Student: The target is an RNA polymerase sigma-70 region 2 domain-containing protein from unclassified Gammaproteobacteria: MQKQYQQAITQYRQRVFSFANYSLRAREDAEDITQDVFIKLWQNWQRLDHSKLNAWLMRVAHNAVVR

The starting nanobody, numbered sequentially, is: EVQLVESGGGLVQPGGSLRLSCAASGRTSSILVIGWFRQAPGQEREFVALIYWSSGRTDYSDSAKGRFTISRDNAKNTVYLQMNSLKPEDTGVYFCAATGREDLAKQYWGQGTQVTVSS

Here is the predicted structure of the unmutated complex.
């Protein structure tokens, strides 16, 4: 669990940040959104289909940005 | 380094209430979020509730909303899970867990406390 979760952060963190930063034009807010997205991943890690993490992460990031 | 110790588990009747405690010690300034997961026999560990250490913002699973309340004691590094209207399906081992502020991949886990809801 912890090692695979670490790998997911390494693989997707920059993509999530880039999306949030492009959307918000504010680095600090984008960092906060990125943090929240990965906390949501932690909450849901066990029940998610890990073959579809990219789509799930981007959906969570989109929802976080529009709020 | 953070250590988490759970307490307050036990046997309770359906409809009853129980309060779990999680005492955090060590470098507690390292904590970003802290909360609870549970695991029933033969099931995967599932999220129950969390609280952001600094802001106090909370989040709950669908099964916990309306019945459980997570809170933090200002005078102690202790987090509580107040569980009301307990059902047999709430039976399981409840783990306190936290993530690190500076390293989101850093996880801290307690040993777990058993909650059994049975008539």
């Amino acid at each position: 669990m912890q090692k695979q979760y670490q790998q997911a952060i390494t693989q997707y963190r920059q993509r999530v940040f880039s999306f949030a930063n492009y959307s918000l034009r504010a680095r600090e807010d984008a960092e906060d959104i990125t943090q929240d997205v990965f906390i949501k991943l932690w909450q849901n890690w066990q029940r998610l289909d890990h073959s579809k993490l990219n789509a799930w992460l981007m959906r969570v990031a989109h929802n976080a940005v529009v709020r | 380094e953070v250590q988490l110790v759970e307490s307050g588990g036990g046997l309770v009747q359906p409809g009853g209430s129980l309060r779990l405690s999680c005492a955090a010690s060590g470098r507690t300034s390292s904590i970003l979020v802290i909360g609870w997961f549970r695991q029933a026999p033969g099931q995967e560990r599932e999220f129950v509730a969390l609280i952001y250490w600094s802001s106090g913002r909370t989040d709950y699973s669908d099964s916990a909303k309306g019945r459980f309340t997570i809170s933090r004691d200002n005078a102690k590094n202790t987090v509580y899970l107040q569980m009301n209207s307990l059902k047999p399906e709430d039976t399981g081992v409840y783990f306190c867990a936290a993530t690190g502020r500076e390293d989101l991949a850093k996880q801290y886990w307690g040993q777990g406390t058993q909650v059994t809801v049975s008539s």

Tutor: Every structure and outcome here comes from computational prediction, not from measurement.

Student: The first round puts serine in place of the nanobody's Asp59 and leucine in place of Thr99. What happens?

Tutor: Predicted affinity is higher, and this becomes the baseline. In CDR3, Leu99 reaches the target's Ile39 as well as Trp42, which threonine already touches. In CDR2, Ser59 keeps a hydrogen bond to target Gln43 but gives up the salt bridge to Lys40. The added hydrophobic contact may outweigh that loss.

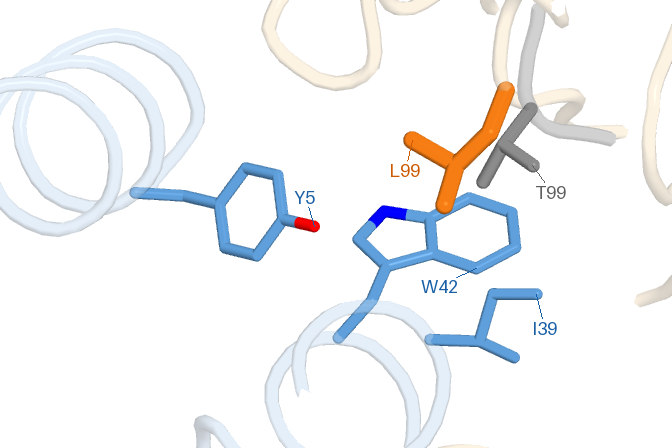
Leucine in place of Thr99 near target Tyr5, Ile39 and Trp42, with the old side chain gray, the new orange and target residues blue. These views use one predicted model apiece and draw its polar contacts as dashes; a bond that most other predictions lack is treated as absent in the text.

Student: What about methionine in place of Val33 and valine in place of Ala98?

Tutor: That design is predicted to bind far worse. Val33 in CDR1 originally lies against target Ile39 and Trp42, while Ala98 only grazes Trp42. The larger side chains may crowd this area, but the mutant cannot be placed reliably on the target.

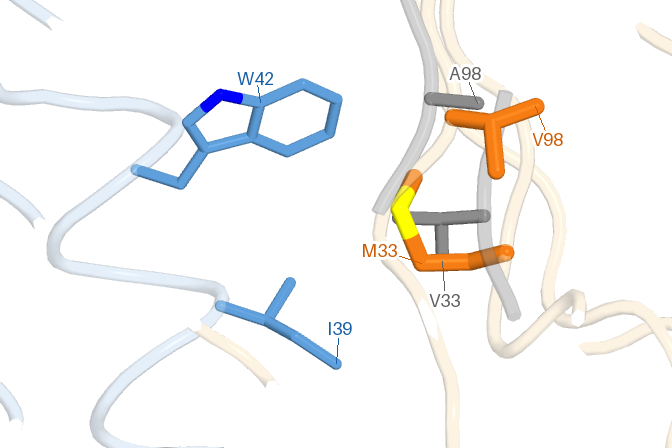
Methionine in place of Val33 and valine in place of Ala98, near target Ile39 and Trp42.

Student: And in CDR2, valine in place of both Leu50 and Tyr52, with serine in place of Arg57?

Tutor: Predicted affinity is lower. Position 50 loses target Trp42, position 52 loses Ile39, and Ser57 makes no lasting contact. The binder's Ser59 also stops bonding to Gln43. These shorter side chains probably leave the target helix less well covered.

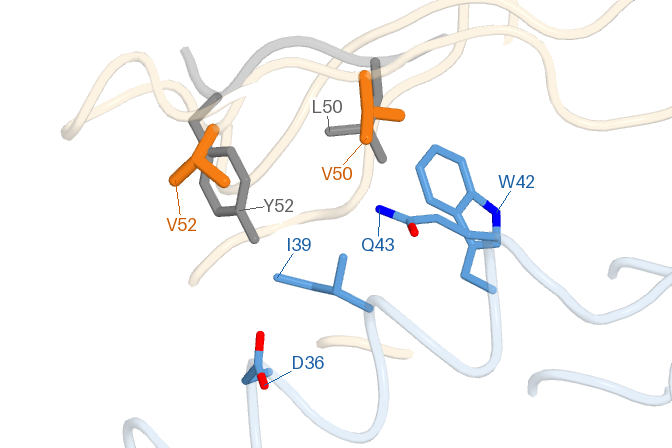
Valine in place of Leu50 and Tyr52, near target Asp36, Ile39, Trp42 and Gln43.

Student: How about tyrosine in place of Leu50 and glutamate in place of Ala105?

Tutor: Predicted affinity is much lower, even though Glu105 gains a salt bridge to target Arg13. Tyr50 trades target Gln43 for Ile39, and the binder's Ser59 and Ala97 lose their contacts with Gln43 and Trp42, respectively. A ring at 50 may disturb its neighbours.

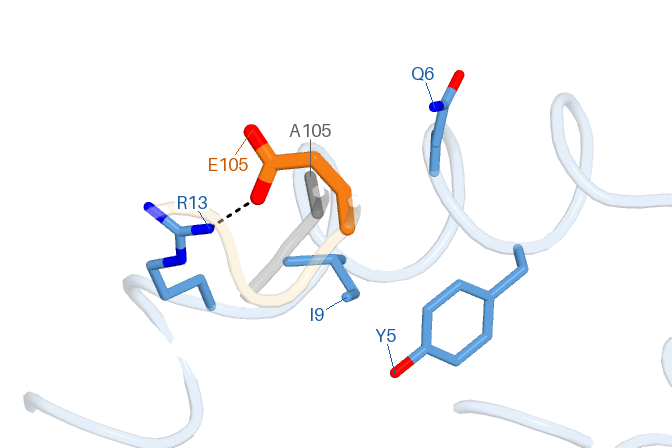
Glutamate in place of Ala105, near target Gln6, Ile9 and Arg13.

Student: What comes of glycine in place of Ser59 and tyrosine in place of Leu99?

Tutor: The pair is predicted to bind worse. Tyr99 keeps leucine's partners and adds a hydrogen bond to target Tyr5, but Gly59 has no side chain to bond with Gln43. The binder's Leu50 also leaves Trp42, so the losses may exceed the gain.

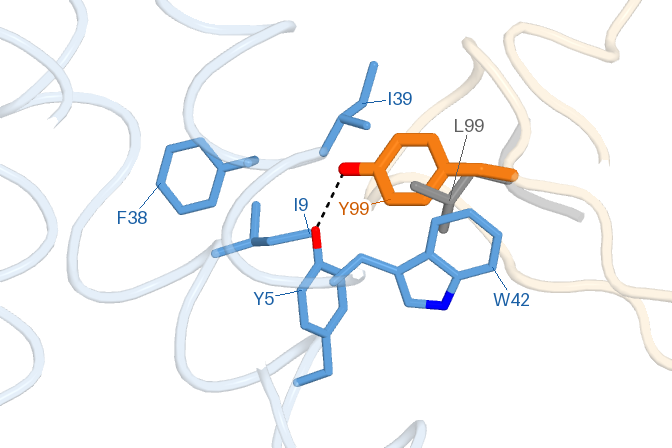
Tyrosine in place of Leu99, near target Tyr5, Ile39 and Trp42.

Student: Still on the first round's baseline, what about phenylalanine in place of both Tyr52 and Ala105?

Tutor: This is predicted to bind better, and both mutations are kept. Ala105 contacts only target Gln6, whereas Phe105 rests against Tyr5, Ile9, Gln35 and Phe38. The backbone hydrogen bond to Gln6 passes to the binder's Leu104. Phe52 touches target Ile39 just as tyrosine does, so the ring covering a largely hydrophobic patch at 105 is the likelier cause, though it is not isolated.

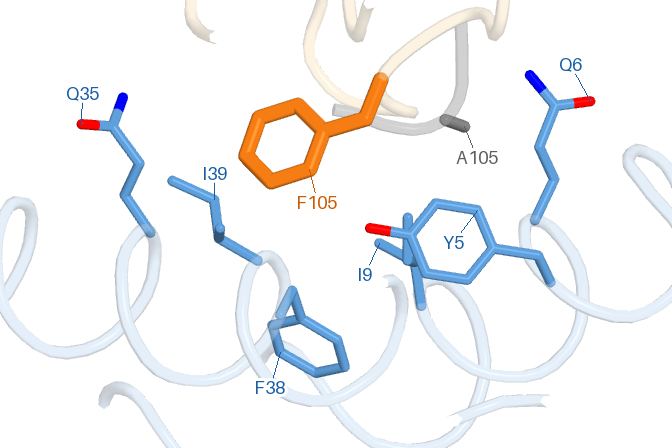
Phenylalanine in place of Ala105, near target Tyr5, Ile9, Gln35 and Phe38.

Student: Next come phenylalanine in place of Ser29, aspartate in place of Ser59 and tyrosine in place of Phe105.

Tutor: Predicted affinity is higher, so all three join the baseline. Asp59 restores the salt bridge to target Lys40 and the hydrogen bond to Gln43. Tyr105 stays against target Ile9 and Phe38, and the binder's Asp103 gains a salt bridge to Arg13. Phe29 makes no consistent contact. The added charge pairs plausibly help, but no single mutation can be credited.

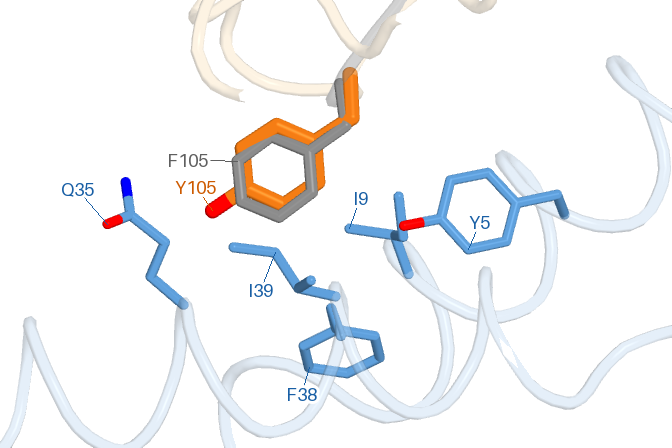
Tyrosine in place of Phe105, near target Tyr5, Ile9 and Phe38.

Student: What do arginine in place of Leu99 and asparagine in place of Tyr105 do?

Tutor: They leave predicted affinity far lower. Arg99 loses target Ile39, and Asn105 touches Gln6 instead of Ile9 and Phe38. The binder's Asp103 also releases Arg13. Charged or small polar side chains seem poor partners for these hydrophobic surfaces.

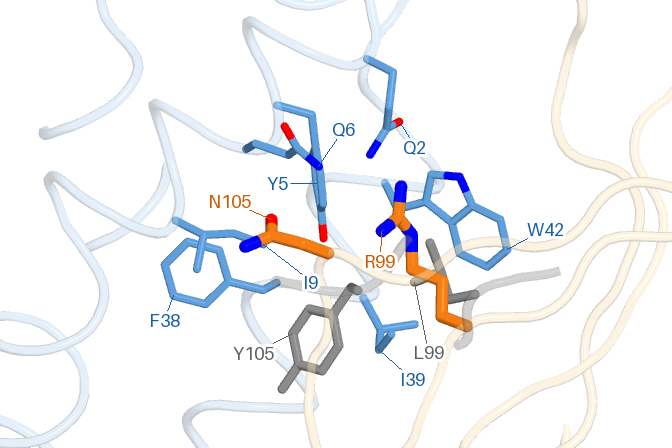
Arginine in place of Leu99 and asparagine in place of Tyr105, near target Ile9, Phe38, Ile39 and Trp42.

Student: Suppose arginine in place of Leu99 comes with phenylalanine in place of Leu50?

Tutor: That too is predicted to bind far worse. Arg99 hydrogen bonds to target Tyr5 but again loses Ile39, while Phe50 adds contact with Trp42. The salt bridges to target Lys40 and Arg13 both disappear, suggesting that the disturbance spreads across the interface.

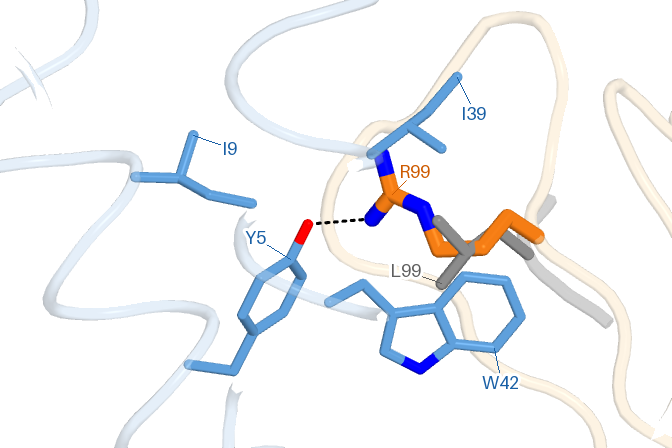
Arginine in place of Leu99, near target Tyr5, Ile39 and Trp42.

Student: And tyrosine in place of Ala98, with asparagine in place of Lys106?

Tutor: Predicted affinity is much lower. Asn106 hydrogen bonds to target Gln2 and Gln6, which lysine only brushes, and Tyr98 hardly meets Trp42. However, the binder's Asp103 loses Arg13, and Leu104 shifts its backbone bond from target Gln6 to Tyr5. CDR3 may be settling into a less favorable shape.

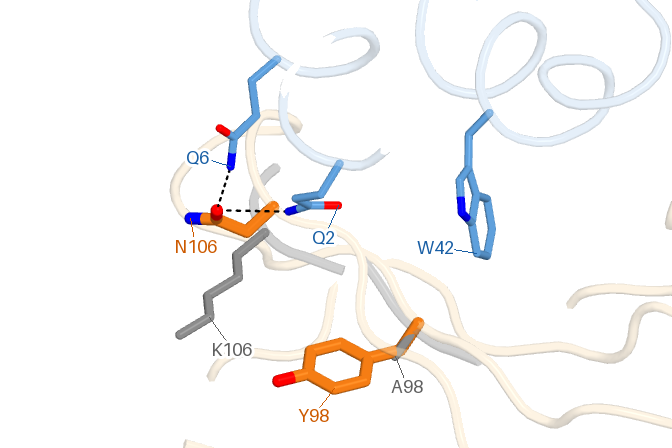
Tyrosine in place of Ala98 and asparagine in place of Lys106, near target Gln2, Gln6 and Trp42.

Student: How does the round with tyrosine in place of Leu32 and methionine in place of Ala97 go?

Tutor: The design is predicted to bind much worse. Both positions keep their partners, and Tyr32 adds a hydrogen bond to target Gln35. Yet the binder's Val33 comes off Trp42, and its Asp103 comes off Arg13. The extra bulk may displace those contacts.

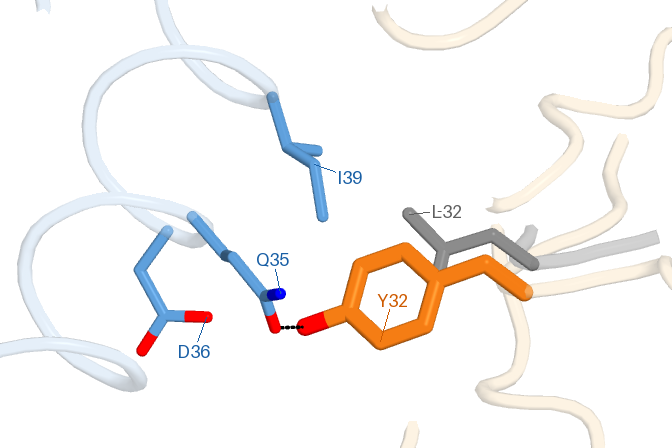
Tyrosine in place of Leu32, near target Gln35, Asp36 and Ile39.

Student: What about asparagine in place of Asp59 and isoleucine in place of Tyr105?

Tutor: Predicted affinity is far lower. Neutral Asn59 still bonds to target Gln43 but cannot form the salt bridge with Lys40. Ile105 keeps target Ile9 and loses Phe38, and the bridge to Arg13 goes too. Being hydrophobic may not be enough at 105 without a ring's reach.

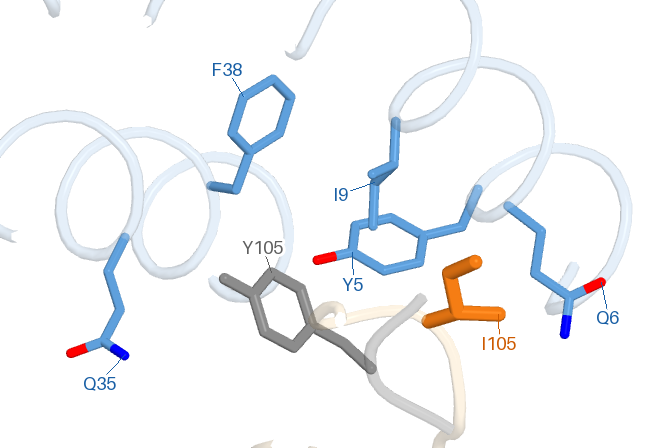
Isoleucine in place of Tyr105, near target Gln6, Ile9 and Phe38.

Student: Then histidine in place of Tyr105 and asparagine in place of Lys106?

Tutor: This version is predicted to bind worse. His105 makes a backbone hydrogen bond to target Gln6 but no longer covers Ile9 or Phe38, perhaps because its ring is smaller and more polar. Asn106, like lysine, scarcely reaches the target here, and the binder's Asp103 loses Arg13.

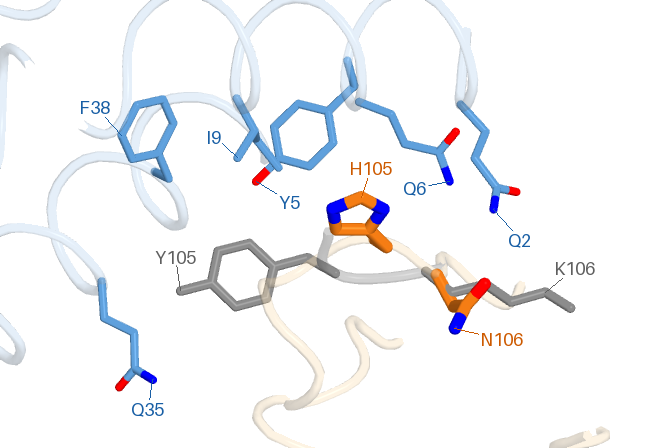
Histidine in place of Tyr105 and asparagine in place of Lys106, near target Gln2, Gln6, Ile9 and Phe38.

Student: What follows from phenylalanine in place of Leu50, alanine in place of Leu99 and serine in place of Leu104?

Tutor: A much lower predicted affinity. Ala99 falls short of target Ile39, and Ser104 retains its backbone bond but loses leucine's packing against Gln6 and Ile9. Phe50 touches more of the target, yet the salt bridge to Lys40 is lost. Its ring apparently cannot make up for the missing leucines.

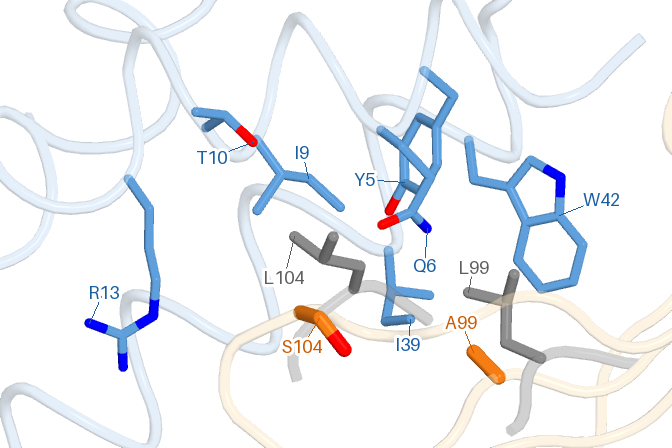
Alanine in place of Leu99 and serine in place of Leu104, near target Gln6, Ile9, Ile39 and Trp42.

Student: And valine in place of Leu50, with isoleucine in place of Asp59?

Tutor: Predicted affinity is lower. Val50 touches target Trp42 instead of Gln43. Ile59 has neither the charge to pair with target Lys40 nor a polar group for Gln43, which probably contributes to the decline.

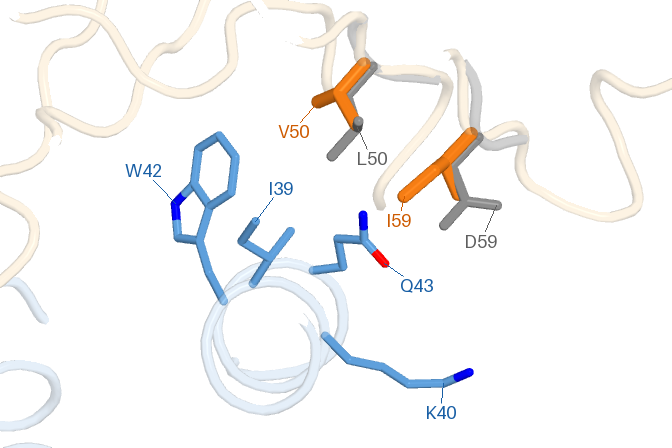
Valine in place of Leu50 and isoleucine in place of Asp59, near target Lys40, Trp42 and Gln43.

Student: At the same positions, what about phenylalanine in place of Leu50 and alanine in place of Asp59?

Tutor: That combination is predicted to bind far worse. Ala59 likewise gives up both polar interactions. Phe50 adds target Ile39, but the binder's framework Phe37 loses Gln43. Each design with a ring at 50 fares badly, hinting at crowding, although all carry other mutations.

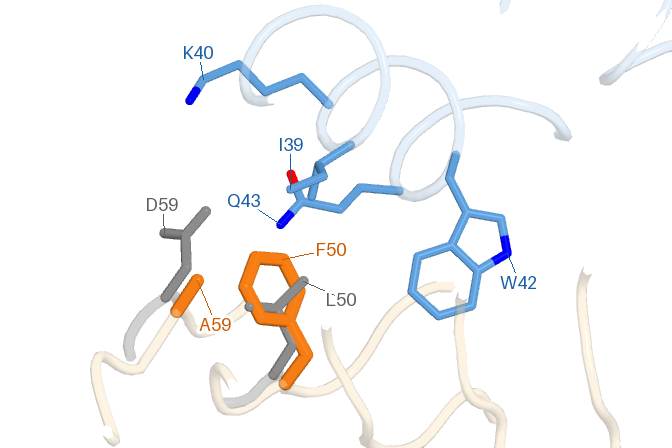
Phenylalanine in place of Leu50 and alanine in place of Asp59, near target Ile39, Lys40 and Gln43.

Student: How about tyrosine in place of Phe52, glycine in place of Tyr105 and glutamate in place of Gln107?

Tutor: Here predicted affinity is lower. Tyr52 still meets target Ile39, but Gly105 gives up the packing against Ile9 and Phe38, and Glu107 loses its hydrogen bonds to Gln2. The salt bridges to target Asp36 and Lys40 also vanish. The contacts don't explain why this costs less than some milder-looking changes.

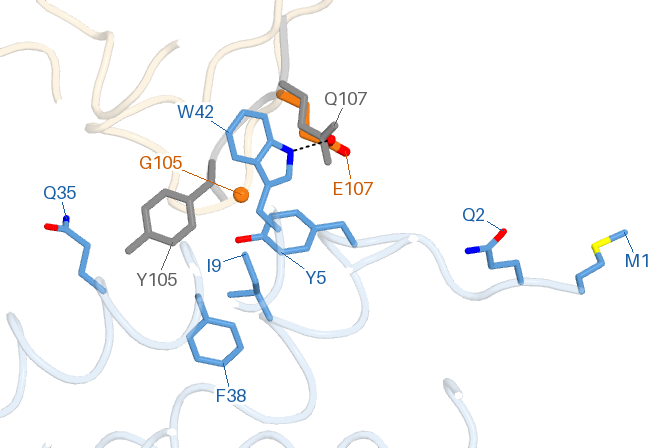
Glycine in place of Tyr105 and glutamate in place of Gln107, near target Gln2, Ile9, Phe38 and Trp42.

Student: What happens with glutamine in place of Asp59 and methionine in place of Leu99?

Tutor: The nanobody is predicted to bind much worse. Met99 keeps target Ile39 and Trp42 and adds Tyr5. Gln59 bonds to target Gln43 but not Lys40, and the binder's Asp103 parts from Arg13. The lost charge pairs may matter more than the added packing.

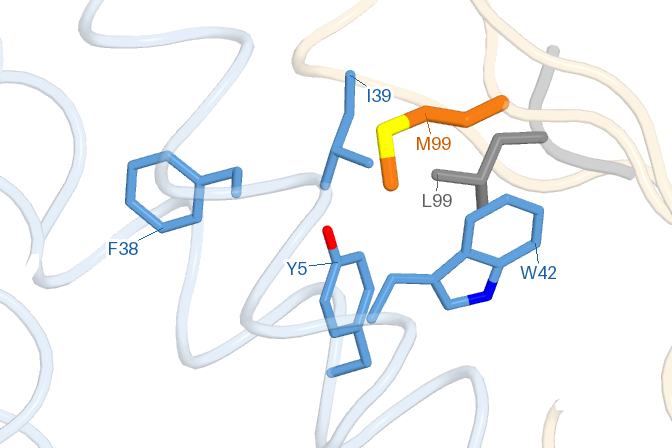
Methionine in place of Leu99, near target Tyr5, Ile39 and Trp42.

Student: Which design comes out best overall?

Tutor: The baseline from round seven, which is predicted to bind far better than the start. It carries Phe29, Phe52, Leu99 and Tyr105, with the original Asp59 restored: EVQLVESGGGLVQPGGSLRLSCAASGRTFSILVIGWFRQAPGQEREFVALIFWSSGRTDYSDSAKGRFTISRDNAKNTVYLQMNSLKPEDTGVYFCAALGREDLYKQYWGQGTQVTVSS

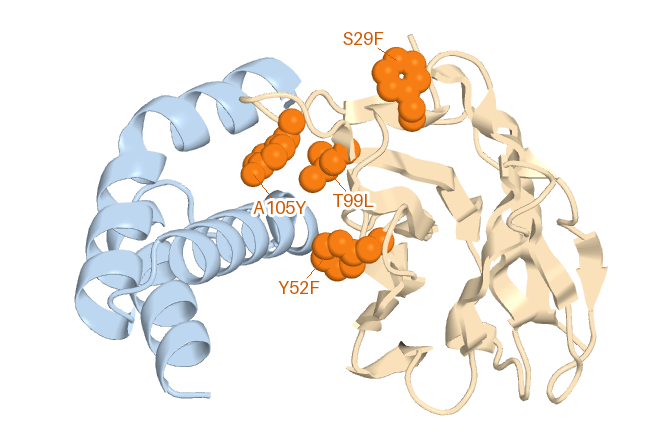
The final complex, with the target pale blue, the binder pale orange and side chains that differ from the start as orange spheres.

Student: So what does this target want from a binder?

Tutor: The predictions favor covering two hydrophobic patches. Target Ile39 and Trp42 are met by the binder's Leu32, Val33, Phe37, Phe52, Ala97 and Leu99. Target Ile9 and Phe38 suit phenylalanine or tyrosine at 105, with Leu104 alongside. Around these patches, they favor complementary charges, pairing the binder's Arg57, Asp59 and Asp103 with target Asp36, Lys40 and Arg13, respectively. The binder's Leu50 rests against Gln43, and its Gln107 hydrogen bonds to Gln2 and Trp42.

Because the mutations come in groups, rules for single positions are inferences. Still, the predictions argue against extra bulk at 32, 33, 50, 97 and 98, against shrinking 50, 52 or 104, and against replacing Leu99 or giving up the large ring at 105. They also favor keeping the charge on Asp59, and a new hydrogen bond seldom appears to pay for lost packing or salt bridges.